Engineer: The target is dihydrofolate reductase from the Terrabacteria group: MISLIAAVGKNNELGLDNHLIFNIPGDLKFFRNTTLGKTVIMGRKTYESIGKPLPKRINIVVSNSLKETDGITIINSFEEVLEKYLNSEEEVFIIGGESLYNYFINYAQNIYLTKVYANAVADKYFPSFDENNYNQTLLGENKENNLEYKHILYRRKNER

The starting design is a minibinder of 63 residues: MSEEEKYAQKNPYLVDFILDALEEGEKEEHLKELYKKFQEESDGKFKFTFEFFKKVFLIRKKQ

This is the structural model for those sequences.
Amino acid sequence: MISLIAAVGKNNELGLDNHLIFNIPGDLKFFRNTTLGKTVIMGRKTYESIGKPLPKRINIVVSNSLKETDGITIINSFEEVLEKYLNSEEEVFIIGGESLYNYFINYAQNIYLTKVYANAVADKYFPSFDENNYNQTLLGENKENNLEYKHILYRRKNER
Amino acid sequence: MSEEEKYAQKNPYLVDFILDALEEGEKEEHLKELYKKFQEESDGKFKFTFEFFKKVFLIRKKQ
Repeated sequence: MISLIAAVGKNNELGLDNHLIFNIPGDLKFFRNTTLGKTVIMGRKTYESIGKPLPKRINIVVSNSLKETDGITIINSFEEVLEKYLNSEEEVFIIGGESLYNYFINYAQNIYLTKVYANAVADKYFPSFDENNYNQTLLGENKENNLEYKHILYRRKNER
Repeated sequence: MSEEEKYAQKNPYLVDFILDALEEGEKEEHLKELYKKFQEESDGKFKFTFEFFKKVFLIRKKQ
């Protein structure tokens, strides 16, 4: 089962110059609590931006060119990720970047969005999707450093 | 804003690593020792202030 997790601004802003735009510690607490003990899947640039494997999670990096290192598993293509996880009972989390979100949005059972009530300059964006295909649950909301945000879970309606 | 604070703002996953280093139930008076240990174990890879480390601790305790 494939899930996406991201924090986005009002216009789906994700990143600028290979960095996340929104640094909200309370959101990272939510991210950690949601993904802890699970598999996280990311692109090479996202892994390089993080700098090392996220602790207490299985870290998968999708890359054709990254050499295998301790603490991460390499998968060579998005299609391989689908083959392994689309119909698995295991929930796995796509954590970015833009190219992974663009590909996997079409297969997502769950989408965890932190919606930050702010605009930002960005060169990376979360894909648009038809929210009518999903049941929405408000998981929480908060205000931190003058940024208002909500944690919304989108669950695909056509569950089988 | 210091250069360390600017770095921490640009690297939000730093918060995840700090939360992992903190133990549930840690008291505020132990934070300086934990901060020094974190910085030694990361060999300076993550640039941030003790004030930022304390901020993450306080957020961890909010429920």

Where does it sit?

Analyst: The structures are computer models, and the effects on binding are predicted from them, not measured. The binder's second helix lies across a nonpolar patch that includes target Leu20, Pro25, Leu28, Phe31, Ile50 and Leu54. Beside it are the target's basic Arg32, Lys56 and Arg57. The first helix reaches target His19 and Asn23, and the fourth meets target Pro25 and Lys29.

Engineer: Each round builds on the best design so far. What happens with binder Leu31 to Ala? The leucine, in helix 3, has no stable contact with the target.

Analyst: The predicted effect is negative, and the variant cannot be placed reliably on the target. Leu31 may support the binder's own fold, which a smaller side chain could loosen. It stays.

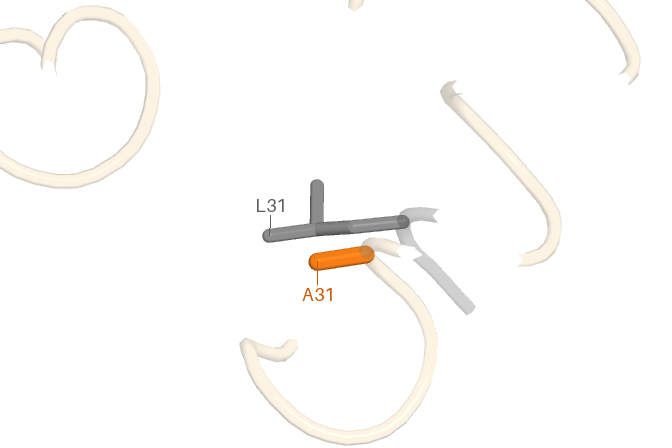
Binder Leu31 to Ala is shown with the old side chain gray and the new one orange; target residues, blue in other close-ups, are too distant to appear. Each close-up shows one of several predicted models, with close polar atoms joined by dashes; some don't hold up in repeat predictions, and the text doesn't count them.

Engineer: Binder Lys45, in a loop, rests against target Gly51 and hydrogen bonds to its backbone. What about Lys45 to Val?

Analyst: Predicted binding is about the same, so lysine remains. Valine lies against target Lys52 instead, and binder Lys55 loses its hydrogen bond to target Asn145. The new packing may offset the losses.

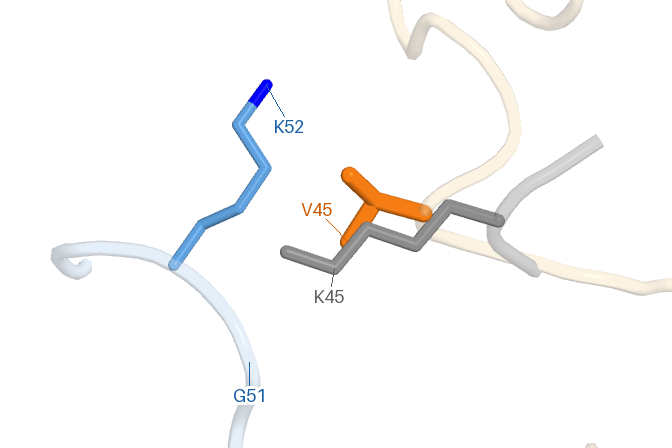
Binder Lys45 to Val is shown with target Gly51 and Lys52.

Engineer: And binder Lys45 to Leu, replacing that same partner of target Gly51?

Analyst: That is predicted to diminish binding sharply, and no dependable pose emerges. Valine also removes the charge, so leucine's shape is a likelier cause, though there are no contacts to confirm it. Lys45 is retained.

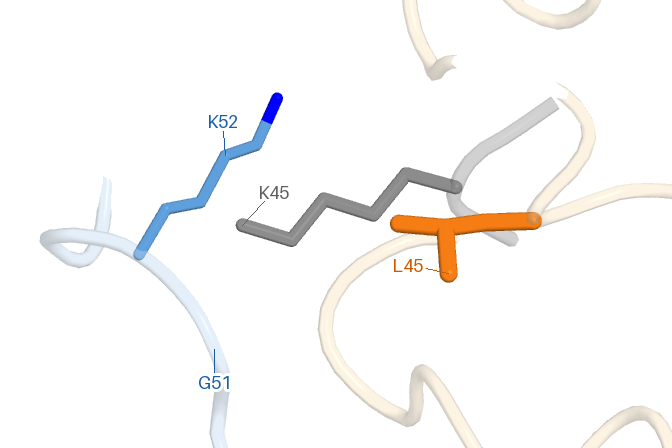
Binder Lys45 to Leu is overlaid on the earlier pose, beside target Gly51 and Lys52.

Engineer: In helix 4, binder Arg60 makes a backbone hydrogen bond to target Lys29. How does Arg60 to Phe fare?

Analyst: The predicted effect is positive, making this the best design so far. Phe60 sits against target Pro25, and the pose shifts. Binder Gln9, Pro12 and Tyr13 gain packing against target Asn23, Ile50 and Lys52, respectively. Binder Ala8 and Lys10 lose their backbone hydrogen bonds to target Asn23 and His19, and Pro12 leaves target Leu20. An aromatic face suits a proline ring, which plausibly helps, although the wider rearrangement may also contribute.

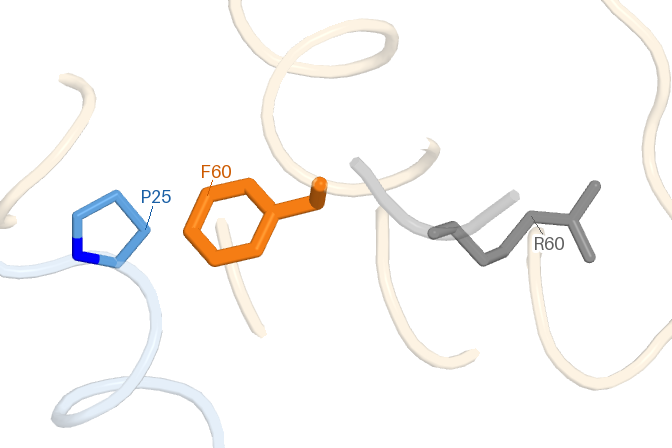
Binder Arg60 to Phe is shown near target Pro25, with the old binder overlaid on the new pose.

Engineer: With that ring against target Pro25, what does binder Phe60 to Trp do?

Analyst: It is predicted to diminish binding, so Phe60 stays. Tryptophan reaches target Pro25 and Leu28, and binder Asn11 gains a hydrogen bond to the backbone of target Ser49. However, binder Ile59 comes off Pro25, binder Gln9 stops packing against target Asn23, and binder Gln63 loses its hydrogen bond to target Glu144. The larger ring probably displaces its neighbors.

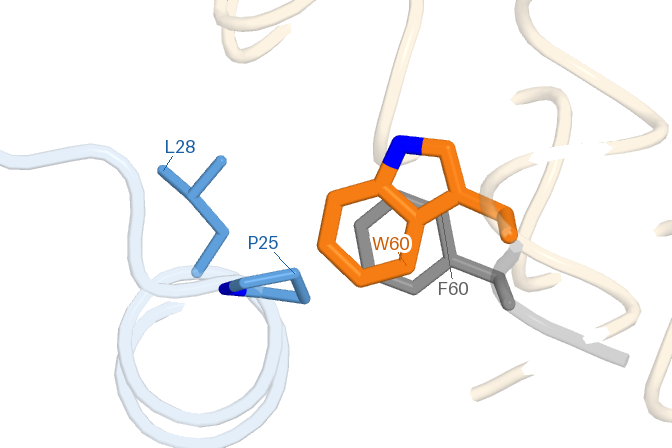
Binder Phe60 to Trp appears with target Pro25 and Leu28.

Engineer: In the Phe60 design, binder Lys45 lies against target Gly51 and Lys52. What does Lys45 to Val do here?

Analyst: The predicted effect is neutral, and the substitution is not kept. Valine holds only the Lys52 contact. Binder Asn11 gains a hydrogen bond to the target's Ser49 backbone while binder Gln9 loses packing against target Asn23, perhaps an even trade.

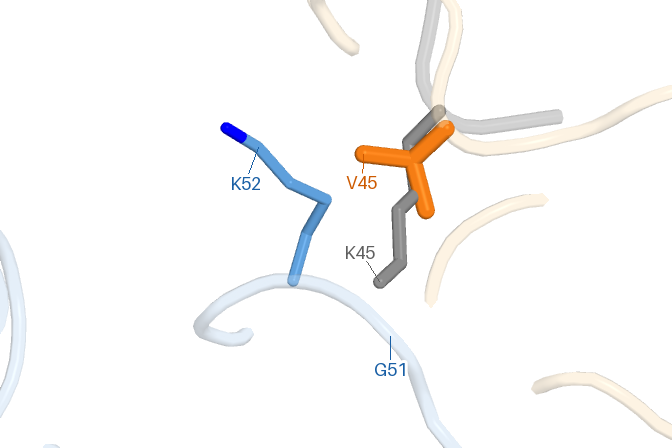
Target Gly51 and Lys52 are drawn beside binder Lys45 to Val.

Engineer: The binder's terminal Gln63 hydrogen bonds to target Glu144. What about Gln63 to Thr?

Analyst: Little changes in predicted binding, and Gln63 stays. The shorter threonine only grazes target Pro25, Gly26, Lys29 and Glu144. A hydrogen bond at a chain end may be worth little, since such positions tend to be mobile and exposed to water.

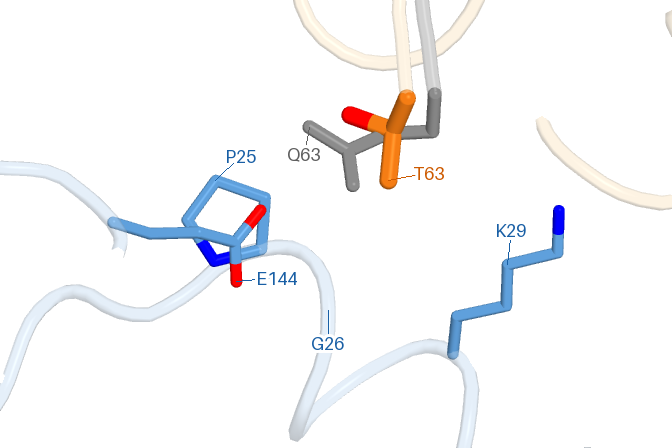
Binder Gln63 to Thr is shown with target Pro25, Gly26, Lys29 and Glu144.

Engineer: At the other end, binder Met1 just brushes target Asn23. What follows from Met1 to Arg?

Analyst: No real change is predicted, so methionine remains. Arginine finds no lasting partner on the target, suggesting that this end contributes little.

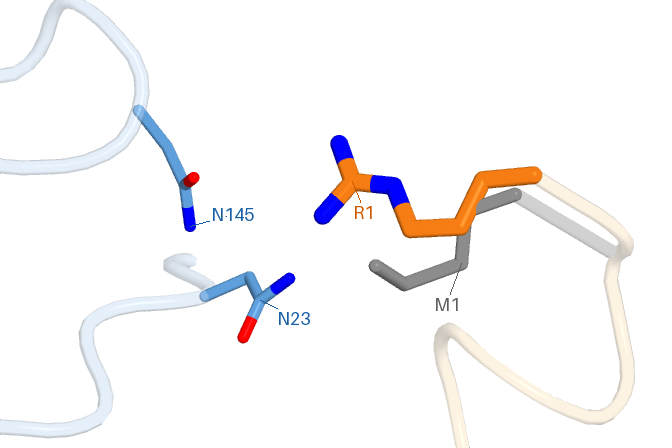
Binder Met1 to Arg appears with target Asn23 and Asn145.

Engineer: Binder Phe57, in helix 4, makes no consistent target contact. How about Phe57 to Tyr?

Analyst: Predicted binding holds level, and Phe57 is retained. Tyrosine does not engage the target either, probably leaving its hydroxyl little to offer. Elsewhere, binder Asn11 gains a hydrogen bond to the target's Ser49 backbone and packing against target Ile50, while binder Gln9 loses packing against target Asn23.

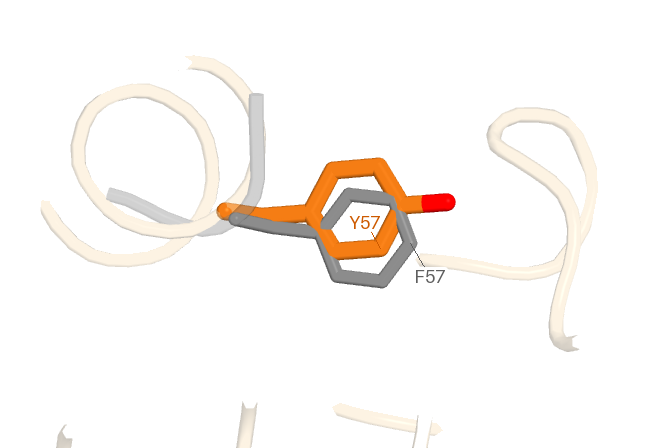
Binder Phe57 to Tyr is shown with no target residue near enough to draw.

Engineer: In helix 2, binder Val15 rests on target Leu28. What happens with Val15 to Phe?

Analyst: The predicted effect is negative, so valine stays. Phenylalanine touches target Pro25 as well as Leu28, but more contact need not mean a better fit. Its bulk may keep the helix from seating comfortably.

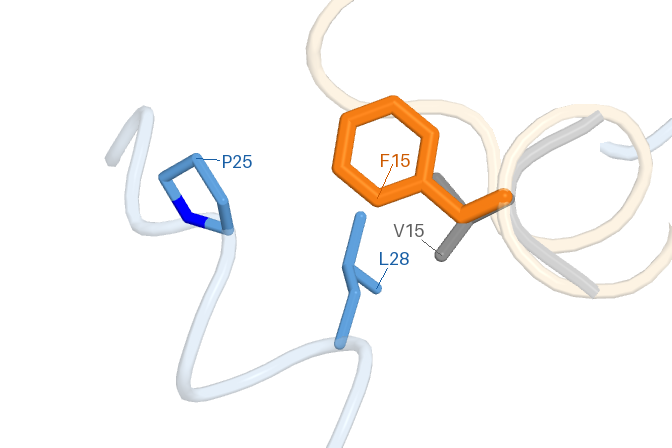
Binder Val15 to Phe is drawn with target Pro25 and Leu28.

Engineer: Back at binder Met1, with its glancing contact to target Asn23, what does Met1 to Thr do?

Analyst: It leaves predicted binding essentially unchanged and is not carried forward. Threonine settles against target Asn145, apparently to little benefit. Together with the arginine result, this suggests a tolerant position.

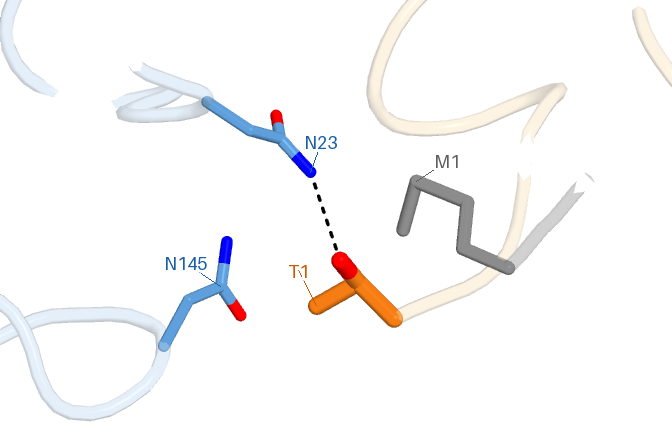
Binder Met1 to Thr is shown near target Asn23 and Asn145, with the old binder overlaid on the new pose.

Engineer: Binder Leu19, in helix 2, lies against target Lys29 and Arg32. What about Leu19 to Trp?

Analyst: The predicted effect is strongly negative, and the variant has no reliable placement. Leucine can nestle against the hydrocarbon stems of lysine and arginine, whereas a broad, rigid indole probably cannot fit this space. Leu19 stays.

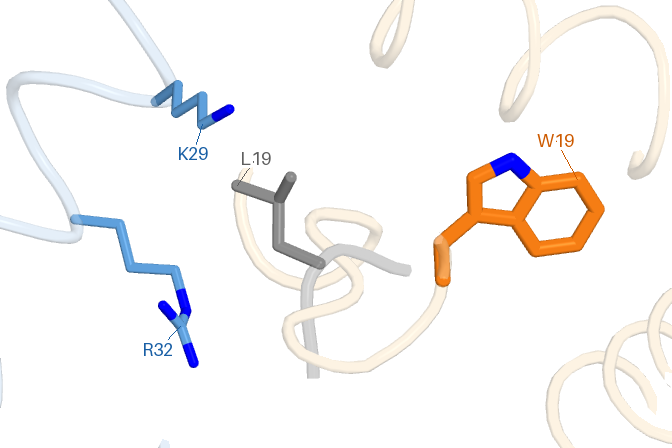
Binder Leu19 to Trp is overlaid on the earlier pose, beside target Lys29 and Arg32.

Engineer: On the same helix, binder Asp16 forms salt bridges with target Arg32 and Arg57, and presses against Arg32 and target Pro55. How does Asp16 to Ser fare?

Analyst: It is predicted to boost binding greatly, and this becomes the best design so far. Serine keeps the Pro55 contact and hydrogen bonds to Arg57. Binder Asn11 gains a hydrogen bond to the target's Ser49 backbone and packing against target Ile50, and binder Asp20 now lies against target Lys56. Stripping water from a carboxylate is costly, and the salt bridges may not repay that cost. A small, neutral hydroxyl could satisfy Arg57 more cheaply.

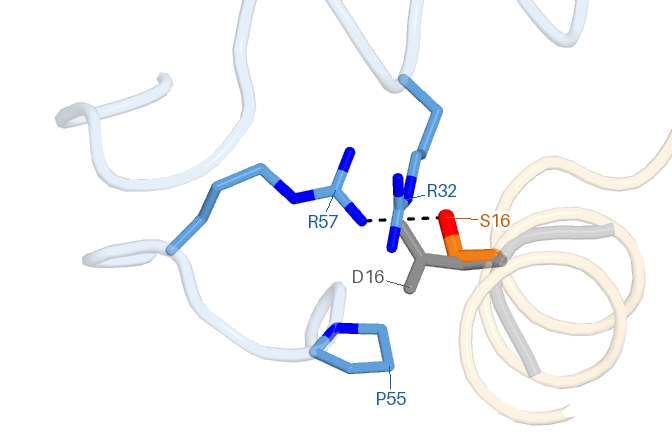
Binder Asp16 to Ser appears with target Arg32, Pro55 and Arg57.

Engineer: With Ser16 in place, binder Lys45 still contacts target Gly51 and Lys52. What does Lys45 to Val do in this setting?

Analyst: Here it is predicted to diminish binding, so lysine is kept. Valine only skims those residues, and binder Gln63 loses its packing against target Pro25. In the neutral rounds valine sits against Lys52; in this design it may be too short to do so. A substitution's effect can depend on the rest of the binder.

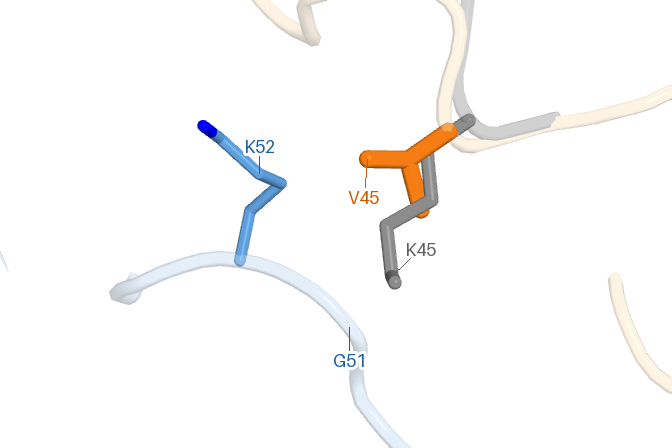
Binder Lys45 to Val is drawn next to target Gly51 and Lys52.

Engineer: Binder Val15 still rests on target Leu28. What about Val15 to Ala?

Analyst: The predicted effect is positive, and Ala15 joins the best design so far. Alanine keeps the Leu28 contact, while binder Lys10 gains packing against target Phe22, and binder Pro12 against target Phe31 and Leu54. A smaller side chain probably lets the helix settle deeper into the nonpolar patch, which also fits the loss with phenylalanine here.

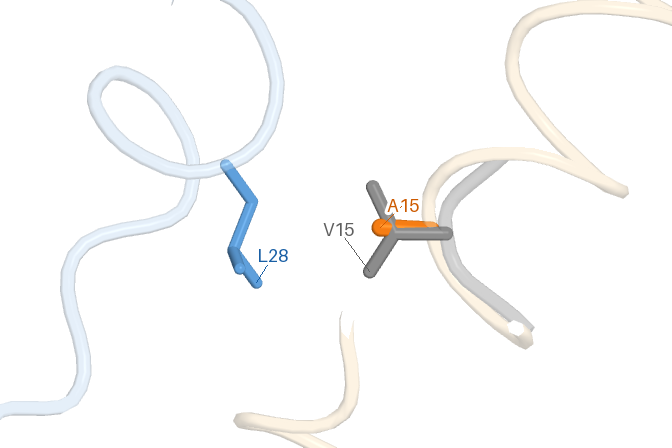
Binder Val15 to Ala is shown with target Leu28.

Engineer: Further along helix 2, binder Glu23 forms a salt bridge with target Arg32. What happens with Glu23 to Asn?

Analyst: Predicted binding hardly moves, and Glu23 stays. Asparagine makes only faint contact with Arg32. The bridge may be dispensable because binder Asp20 also pairs with that arginine.

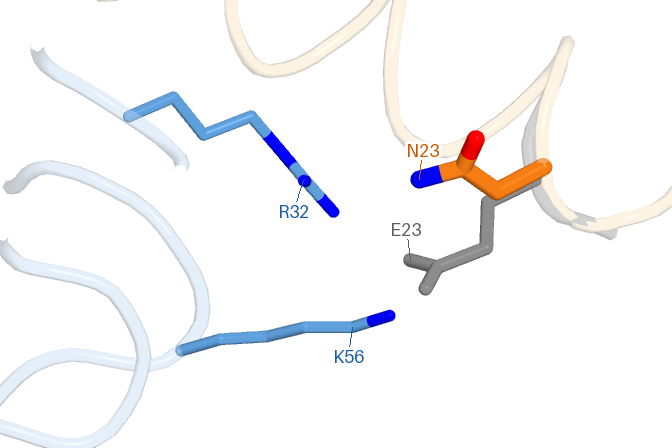
Binder Glu23 to Asn appears with target Arg32 and Lys56.

Engineer: Which design is best overall?

Analyst: The one carrying Arg60 to Phe, Asp16 to Ser and Val15 to Ala: MSEEEKYAQKNPYLASFILDALEEGEKEEHLKELYKKFQEESDGKFKFTFEFFKKVFLIFKKQ

It is predicted to bind far better than the starting design, and its interface is modelled with confidence.

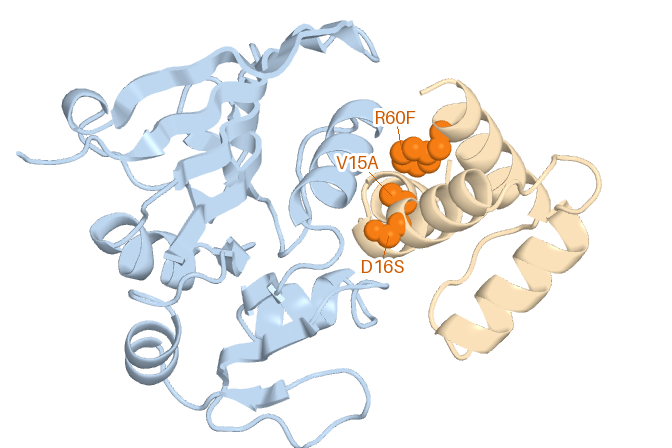
The whole final complex shows the target in pale blue and the binder in pale orange, with the changed binder side chains Ala15, Ser16 and Phe60 as orange spheres.

Engineer: So what does this target want from a binder?

Analyst: The predictions favor a closely seated second helix with compact side chains facing the target. Binder Pro12 meets target Phe31, Ile50 and Leu54. Binder position 15 favors a small nonpolar residue against target Leu28, position 16 a small, neutral hydrogen bonding partner for target Arg57, and position 19 leucine against target Lys29 and Arg32. In helix 4, binder Ile59 and Phe60 cover target Pro25, with phenylalanine preferred to arginine or tryptophan.

Around that center, the modelled contacts are largely polar. Binder Gln9, Lys10 and Asn11 hydrogen bond to target Asn23 and the target's backbone, while binder Asp20, Glu23, Glu24 and Asp43 pair with the basic rim of target Arg32, Lys56 and Lys52. Of these binder residues, only Glu23 is varied, and it tolerates the change, as do the chain ends.

The predictions also favor keeping binder Lys45, and binder Leu31 despite its lack of target contact. They argue against bulky aromatics at binder positions 15 and 19, and against aspartate at 16, even with target arginines in reach.